Minibinder variants against bacterial adenosylcobinamide kinase

The target is a bacterial adenosylcobinamide kinase: MPNVIYVTGGARSGKSTFALQLSARYDKRVFLATAEPFDNEMQWRIGKHQEERGEQFTTVEEPLYLDQALRKLPTGTGVVLLDCLTVWAGNLMHYFEEKGEGEIDRVIECFLDVLRHPPCDIILVSNEVGMGIVPENAMARRFRDRAGIINQKVASIATEAWLLCSGLPLKLK

The starting binder: GPTVEYVEKQMNDDERKYFRKLLSKISDKEVEGFYDYVYFLLGDDDDKWISVKRFLRELERWINR

Co-folded model of the target and the binder:
Amino acid sequence: MPNVIYVTGGARSGKSTFALQLSARYDKRVFLATAEPFDNEMQWRIGKHQEERGEQFTTVEEPLYLDQALRKLPTGTGVVLLDCLTVWAGNLMHYFEEKGEGEIDRVIECFLDVLRHPPCDIILVSNEVGMGIVPENAMARRFRDRAGIINQKVASIATEAWLLCSGLPLKLK
Amino acid sequence: GPTVEYVEKQMNDDERKYFRKLLSKISDKEVEGFYDYVYFLLGDDDDKWISVKRFLRELERWINR
């Protein structure tokens, strides 16, 4: 059965480096980017990151419908590195602002359904947002709460969970 | 940080004028809070980006909270 590995931590915790290290044992890798590409400099930076990750990653950009992206992986994909759930939470709140919480919940559940029966090993990177600075703005609190709930649901499904603290990995499950 | 500086550089003259108008509606402390919020939205990662259009929309929502 494929593994679902949840990797979390604060800013500059080493979580992305650790996730890359976990992916290194696979030949065919997909980097699933939740950040949106939107201009020429962004495309250049995406290309530079691909060079830094080496030739074994194919990059897929999907800001919203992660379930659909996971169903359309290149044949023979051994692992997906999803970077990151925090950005994804913000994307959902931004793009479904007018459609309401029900649609956000449905999109999240579609993704969780795929994670319960993943097509290959999946490594998910997220931020531990509850340990950060607590802003006094209602929008920031809503984001923190939504991101935290996504993290809980994903971590509950995951077969492994890791906290990165100052570059040191702690296995949570 | 670098993401906010990059987004401001990508603004055309009209967008920059609108941005300064929006900033004038809130205190410097509130501006700091908004920049922190944008970093949280982007996963506290200097290498992730936000479009000018979305950045300005997030600032509008921040002001009208």
């Amino acid at each position: 059965m494929p593994n679902v590995i949840y990797v979390t931590g604060g800013a500059r915790s080493g979580k992305s480096t650790f996730a890359l290290q976990l992916s290194a044992r696979y030949d065919k890798r997909v980097f699933l980017a939740t950040a949106e590409p939107f201009d020429n400099e962004m495309q250049w930076r995406i290309g530079k990151h691909q060079e830094e990750r080496g030739e074994q990653f194919t990059t897929v950009e999907e800001p919203l419908y992660l379930d659909q992206a996971l169903r359309k992986l290149p044949t023979g994909t051994g692992v997906v590195l999803l970077d990151c759930l925090t950005v994804w939470a913000g994307n959902l709140m931004h793009y479904f602002e007018e459609k309401g919480e029900g649609e956000i919940d449905r999109v999240i559940e579609c993704f969780l359904d795929v994670l319960r029966h993943p097509p290959c090993d999946i490594i998910l990177v997220s931020n531990e947002v509850g340990m950060g600075i607590v802003p006094e703005n209602a929008m920031a609190r809503r984001f923190r709460d939504r991101a935290g709930i996504i993290n809980q649901k994903v971590a509950s499904i995951a077969t492994e969970a890791w906290l990165l603290c100052s570059g040191l990995p702690l296995k949570l499950k | 940080g670098p993401t906010v500086e990059y987004v401001e550089k990508q603004m055309n003259d009209d967008e920059r004028k609108y941005f300064r108008k929006l900033l004038s509606k809130i205190s410097d402390k509130e501006v700091e809070g908004f920049y922190d919020y944008v970093y949280f939205l982007l996963g506290d990662d200097d290498d992730k980006w936000i479009s000018v259009k979305r950045f300005l929309r997030e600032l509008e929502r921040w002001i009208n909270r």

Every verdict on binding comes from a predicted interface, so structures and outcomes alike are computed, not measured.

The first variant, D47Q with R61Q, is predicted to be very damaging relative to the starting design, which remains the parent (the best design so far). The binder's loop residue D47 forms a salt bridge with target R45 and rests against target H49, while R61 in helix 4 hydrogen-bonds to target H94, pairs with target E97 and touches target M139. Glutamine can hydrogen-bond but has no charge, so lost ion pairs are a plausible cause. The variant has no reliable modelled position in which to check this.

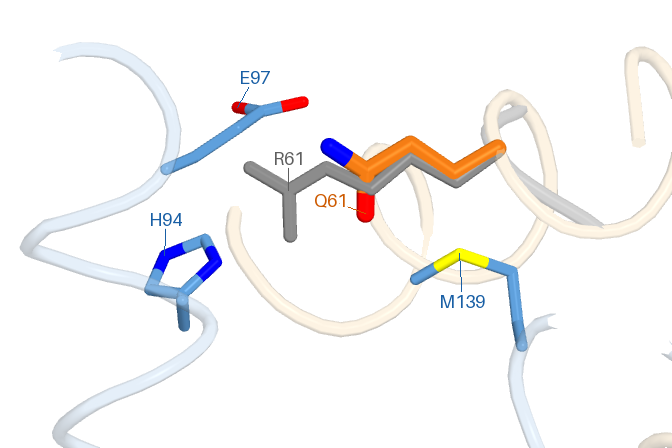
R61Q laid onto the parent's pose, with the old side chain gray, the new one orange and target H94, E97 and M139 blue. Each close-up shows one of several predicted models, with close polar atoms joined by dashes; the text goes by what most predictions agree on, which may be fewer bonds.

Combining L41S, I50L, S51D and R65G is expected to hurt badly. In the parent, L41 in helix 3 lies against target F143 and loop residue S51 against target F38, whereas I50 and R65 only graze the target. More polar groups beside these aromatic rings may be costly, but the modelled complex is too uncertain to show it.

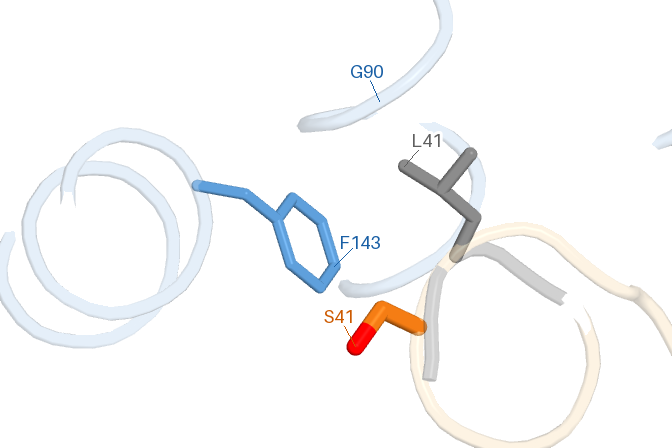
L41S laid onto the parent's pose, with target G90 and F143.

With D47N and R54Q, predicted binding is greatly reduced. The binder's R54, in helix 4, forms a salt bridge with target E36, hydrogen-bonds to the target's N91 and G90 backbone, and leans on its H94. Glutamine is shorter and neutral, and asparagine at 47 removes the charge facing target R45. Either loss could explain why no dependable binding mode emerges.

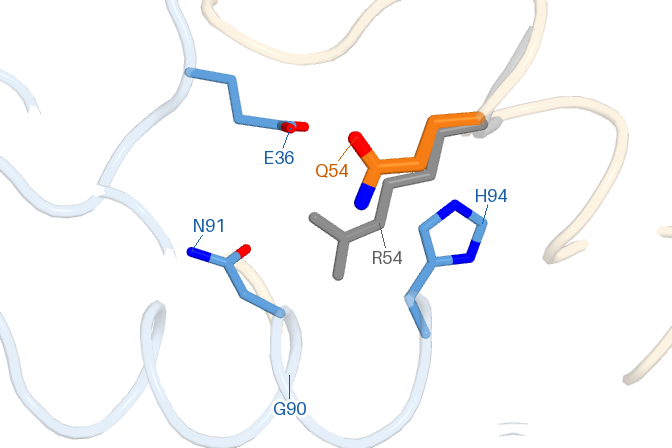
R54Q superposed on the parent's pose, with target E36, G90, N91 and H94.

D44L on its own outperforms the parent in silico and is carried forward. In the binder's loop, D44 touches target A11 and hydrogen-bonds to target N127. Leucine gives up that bond and fits against target G10, A11 and N127, which suggests that nonpolar contact is worth more here than the polar interaction, at least in this background.

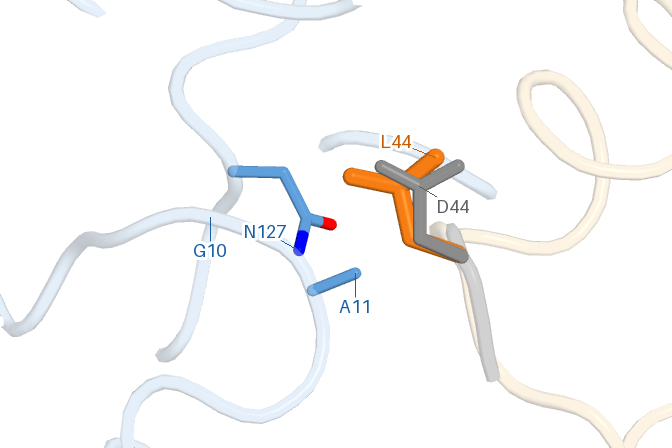
D44L beside target G10, A11 and N127.

R54K together with R61Y is expected to reduce affinity sharply. Both helix 4 arginines hydrogen-bond to the target in the parent, R54 to its G90 and N91, and R61 to the side chain and backbone of its H94. Lysine keeps the charge without arginine's broad array of donors, and tyrosine cannot form the salt bridge with target E97. The variant cannot be placed reliably, and the two effects are not separable.

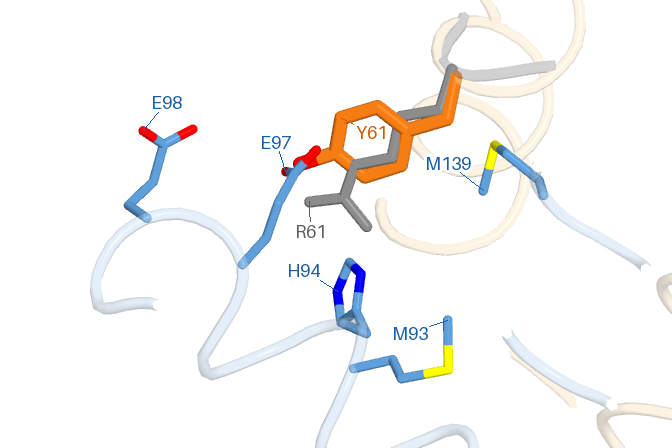
R61Y laid onto the parent's pose, with target M93, H94, E97, E98 and M139.

The pair K48R and R65A is predicted to be advantageous and joins the parent. Loop residue R48 keeps the lysine's salt bridge with target D83 and its contact with target V87, though not the one with target A35. At the binder's C terminus, A65 brushes target M139 as well as N137 and A138. These small shifts do not clearly explain the gain or assign it to either mutation.

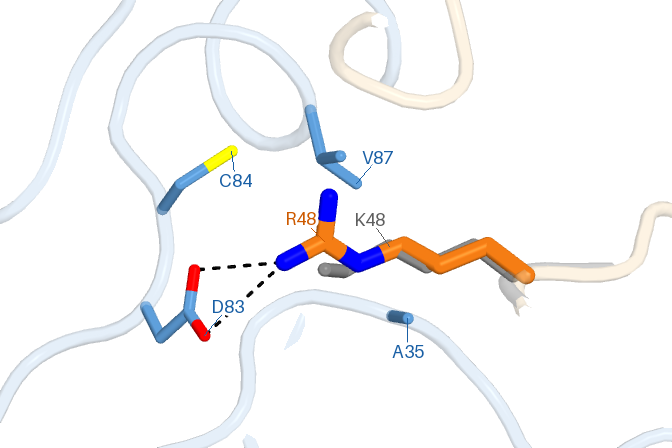
K48R with target A35, D83, C84 and V87.

A variant carrying L41A and D46E underperforms by a wide margin in silico. A41 still reaches target F143, but the loop's salt bridge from D46 to target R12 disappears, and E46 only skims target R45. The binder also loses the G43 backbone bond to target N127 and the R48 contact with target V87, while D47 and E58 pick up contacts with target H49 and M139, respectively. The longer acid may unsettle the loop, although L41A could contribute.

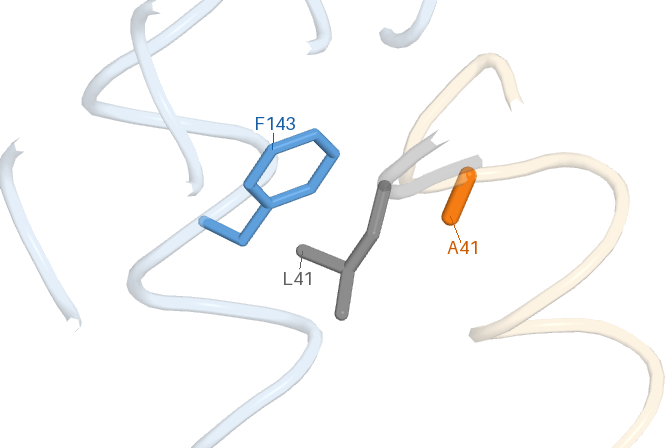
L41A and target F143, with the parent laid onto the variant's pose.

When E8K, F40D, L41T and L44D are made together, predicted binding is improved, and this variant becomes the parent. In helix 3, T41 keeps the contact with target F143 that D40 largely gives up. The restored D44 touches target A11, and position 8 in helix 1 has no steady contact before or after. Elsewhere, binder K29 and R57 gain salt bridges with target E136 and E98, respectively, and binder E58 gains a hydrogen bond to target H94, against which R61 no longer packs. The new polar contacts may outweigh the lost packing, but no single mutation can be credited.

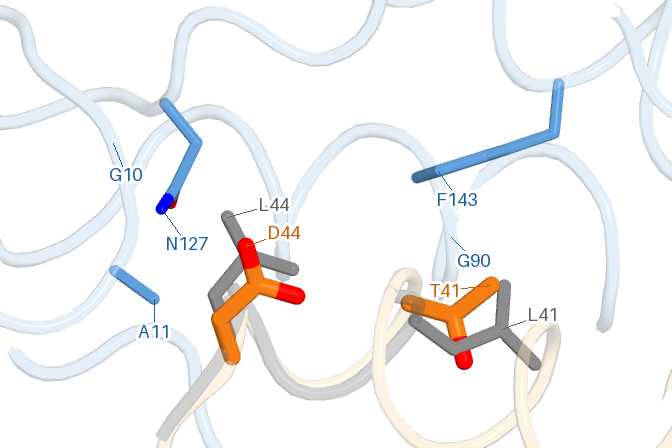
L44D and L41T with target G10, A11, G90, N127 and F143.

S51T with R57I is predicted to be tolerated, with no real gain, so the parent stays. In helix 4, I57 still lies against target H94 but cannot pair with target E98. T51 loses steady contact with target F38, and binder Y6 gains one with target M42. Neither lost interaction appears essential.

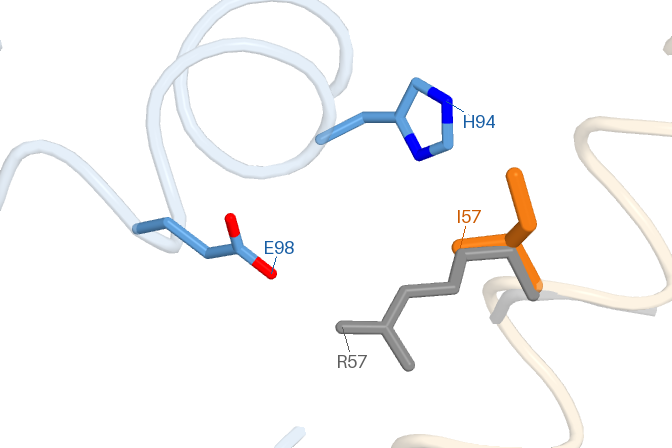
R57I beside target H94 and E98.

The set D47Q, R48Y, W49D and R54Q is expected to hurt severely. It removes the charges that pair with target R45, D83 and E36. It also replaces the loop's W49, whose large ring lies against target M42 and R45, with a small acid. No trustworthy complex is modelled, and the cost may be spread over several of these losses.

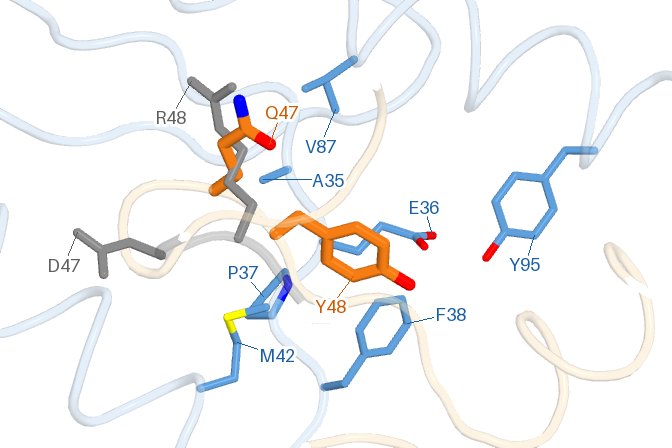
R48Y and D47Q laid onto the parent's pose, with target A35, E36, P37, F38, M42, V87 and Y95.

After D44E and E58D, predicted binding is essentially unchanged, and neither is kept. E44 adds a hydrogen bond to the backbone of target A11, while D58 in helix 4 still bonds to target H94 and touches target M139. The binder's K29 and D47 lose their salt bridges, and R61 loses a hydrogen bond to target H94. Either acid seems acceptable at both positions, though opposing effects could be cancelling.

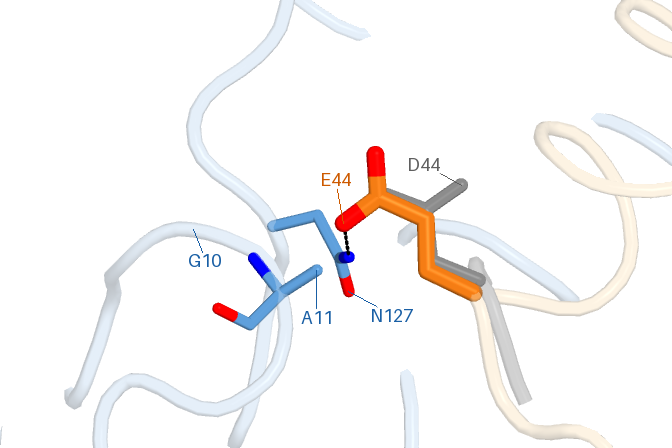
D44E with target G10, A11 and N127.

Introducing T41K, D46S, R54S and R61Y is predicted to be highly damaging. The serines lack the charges that pair D46 with target R12 and R54 with target E36. Lysine brings a charge to the position facing target F143, and tyrosine is unlikely to reproduce the bonds from R61 to target H94. These are inferences from the parent, since the variant's placement is uncertain.

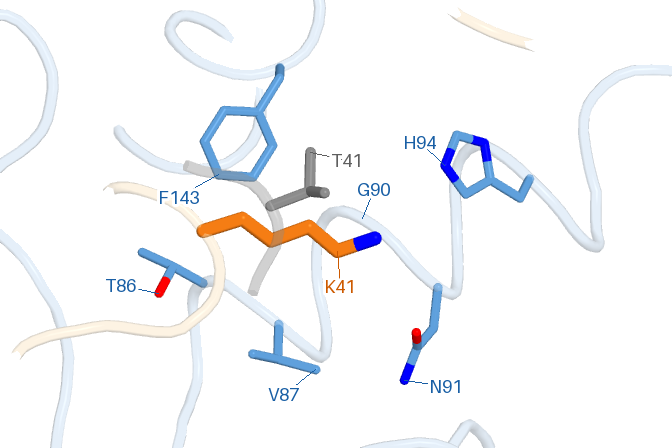
T41K with target T86, V87, G90, N91, H94 and F143.

The variant with Y6F, K29R, D44L and R54P strongly underperforms in silico and finds no convincing position on the target. Phenylalanine lacks the hydroxyl of Y6, a helix 1 residue that hydrogen-bonds to target D39. K29R conserves the helix 3 charge facing target E136, and D44L was favorable alone in an earlier parent. Proline is the likeliest culprit, though not isolated, because it removes the R54 bonds and tends to distort a helix.

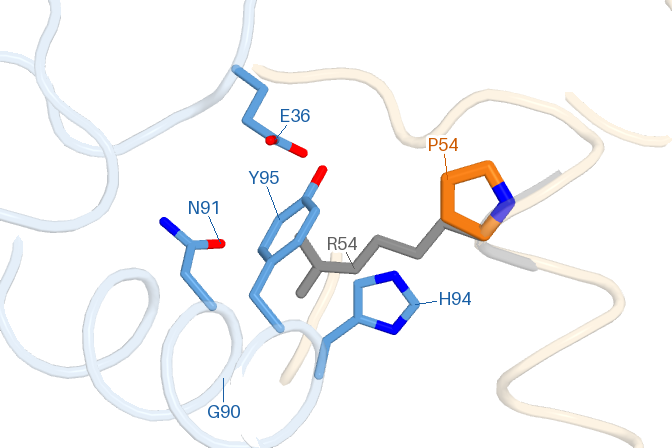
R54P superposed on the parent's pose, with target E36, G90, N91, H94 and Y95.

Together, Y6R, S51D, R54P and R61M are expected to reduce affinity greatly. Besides the proline in helix 4, methionine at 61 cannot offer arginine's hydrogen bonds to target H94. An acid now occupies the site facing target F38, and the ring resting on target E41 is gone. The prediction settles on no clear arrangement, leaving each mutation's share unknown.

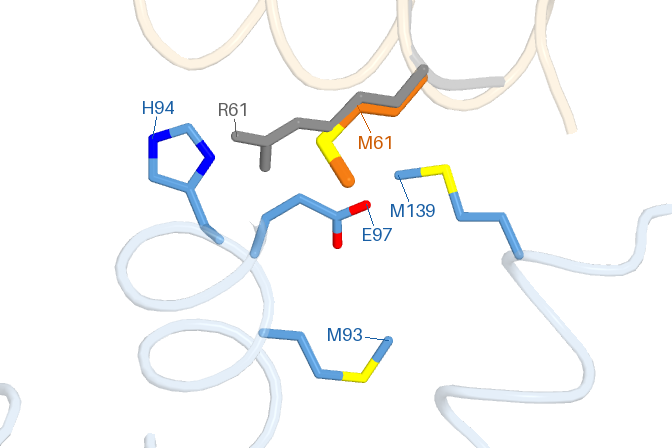
R61M laid onto the parent's pose, with target M93, H94, E97 and M139.

With Y6E, E30Q, D44A and R61K, predicted binding is much reduced, and the new contacts cannot be read reliably. Glutamate at 6 may be repelled by target D39 and E41, and lysine at 61 may be a poorer partner for target H94 despite keeping the charge. D44A trims the side chain next to target A11, while the parent's E30, in helix 3, has no steady contact to lose.

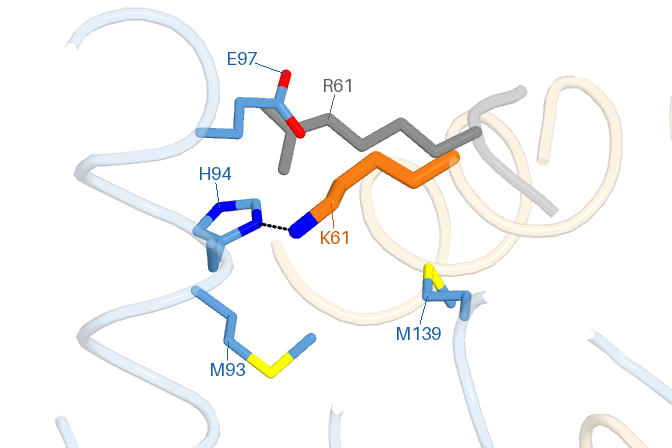
R61K with target M93, H94, E97 and M139.

The single mutation G43W is predicted to be very damaging. The loop glycine bonds to target N127 through its backbone. Tryptophan also bonds to N127 and spreads across target G10, A11, K15 and V129, but binder D44 leaves target A11, and binder D46 and D47 lose their salt bridges with target R12 and R45. The bulky ring apparently gains its own contacts by displacing the rest of the loop.

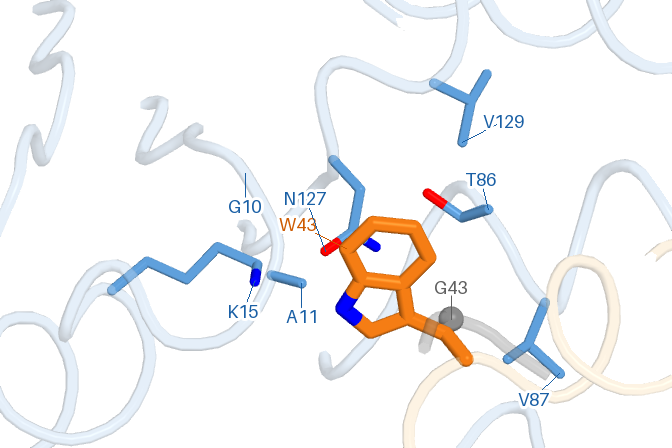
G43W with target G10, A11, K15, T86, V87, N127 and V129.

A variant combining T41L, W49K, R54F and R61K underperforms the parent in silico, though not drastically. L41 still meets target F143, but K49 loses the tryptophan's contacts with target M42 and R45. F54 trades the arginine's polar bonds for packing against target H94 and Y95. K61 no longer bonds to target H94 but pairs with target E97, as binder R57 now does. The binder's D47 loses its salt bridge, and its Y6 and E58 lose some packing. The aromatic contact and new ion pairs may partly cushion these losses.

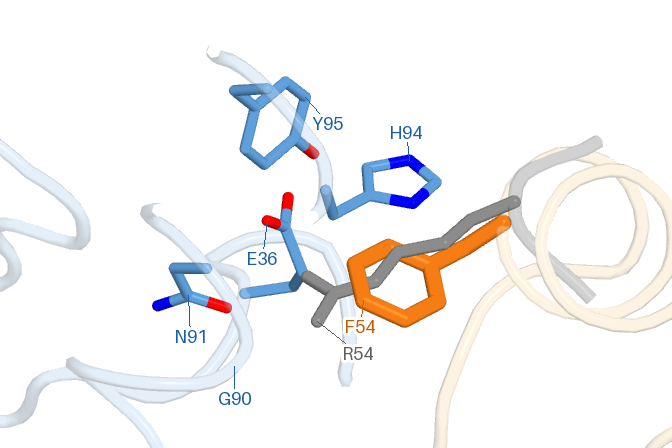
R54F with target E36, G90, N91, H94 and Y95.

W62Q alone is expected to hurt a great deal. In helix 4 of the parent, W62 lies against target N137, M139 and A140, and its backbone hydrogen-bonds to target N137. Glutamine could in principle keep that bond, so loss of the ring's broad surface probably explains why the variant has no well-defined place on the target.

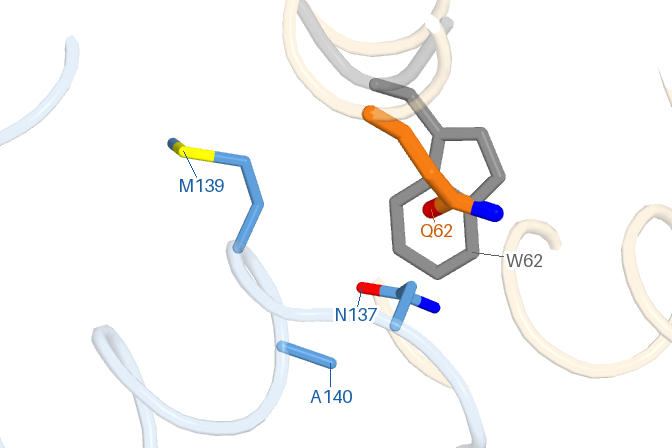
W62Q beside target N137, M139 and A140.

The best design overall is the parent produced by E8K, F40D, L41T and L44D. It differs from the start by E8K, F40D, L41T, K48R and R65A, far outperforms it in silico and has a confidently predicted interface.

Its sequence: GPTVEYVKKQMNDDERKYFRKLLSKISDKEVEGFYDYVYDTLGDDDDRWISVKRFLRELERWINA

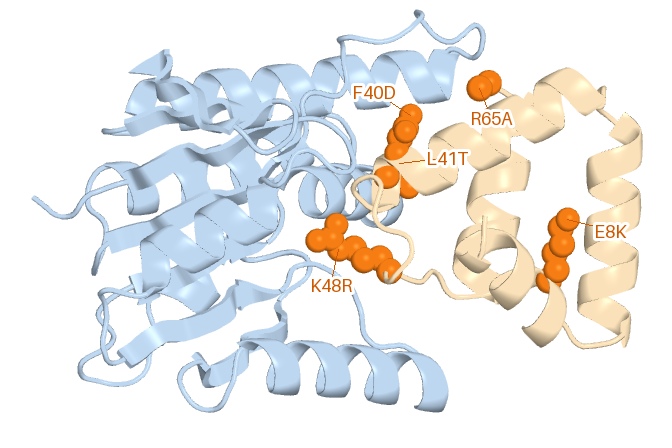
The whole final complex, with the target pale blue, the binder pale orange and the side chains that differ from the start as orange spheres.

For this target, the predictions favor a binder loop with a small residue at 43 and charges that complement the surface: D46 for target R12, D47 for target R45 and a base at 48, arginine in the best design, for target D83. Alongside them, W49 covers target M42 and R45. In helix 4 they favor tryptophan at 62 against target N137, M139 and A140, and arginines at 54 and 61 for the polar stretch around target N91, H94 and E97. Single mutations support the choice of G43 and W62, while the other preferences rest on contacts and combined mutations.

The predictions allow more freedom at binder positions 44, 57 and 58, and accept polar residues at 40 and 41, with binder Y37 still covering target M139, A140 and F143. They argue against bulk at 43, loss of the ring at 62, and combinations that neutralize the loop acids at 46 and 47 or replace the arginines at 54 and 61, even with lysine.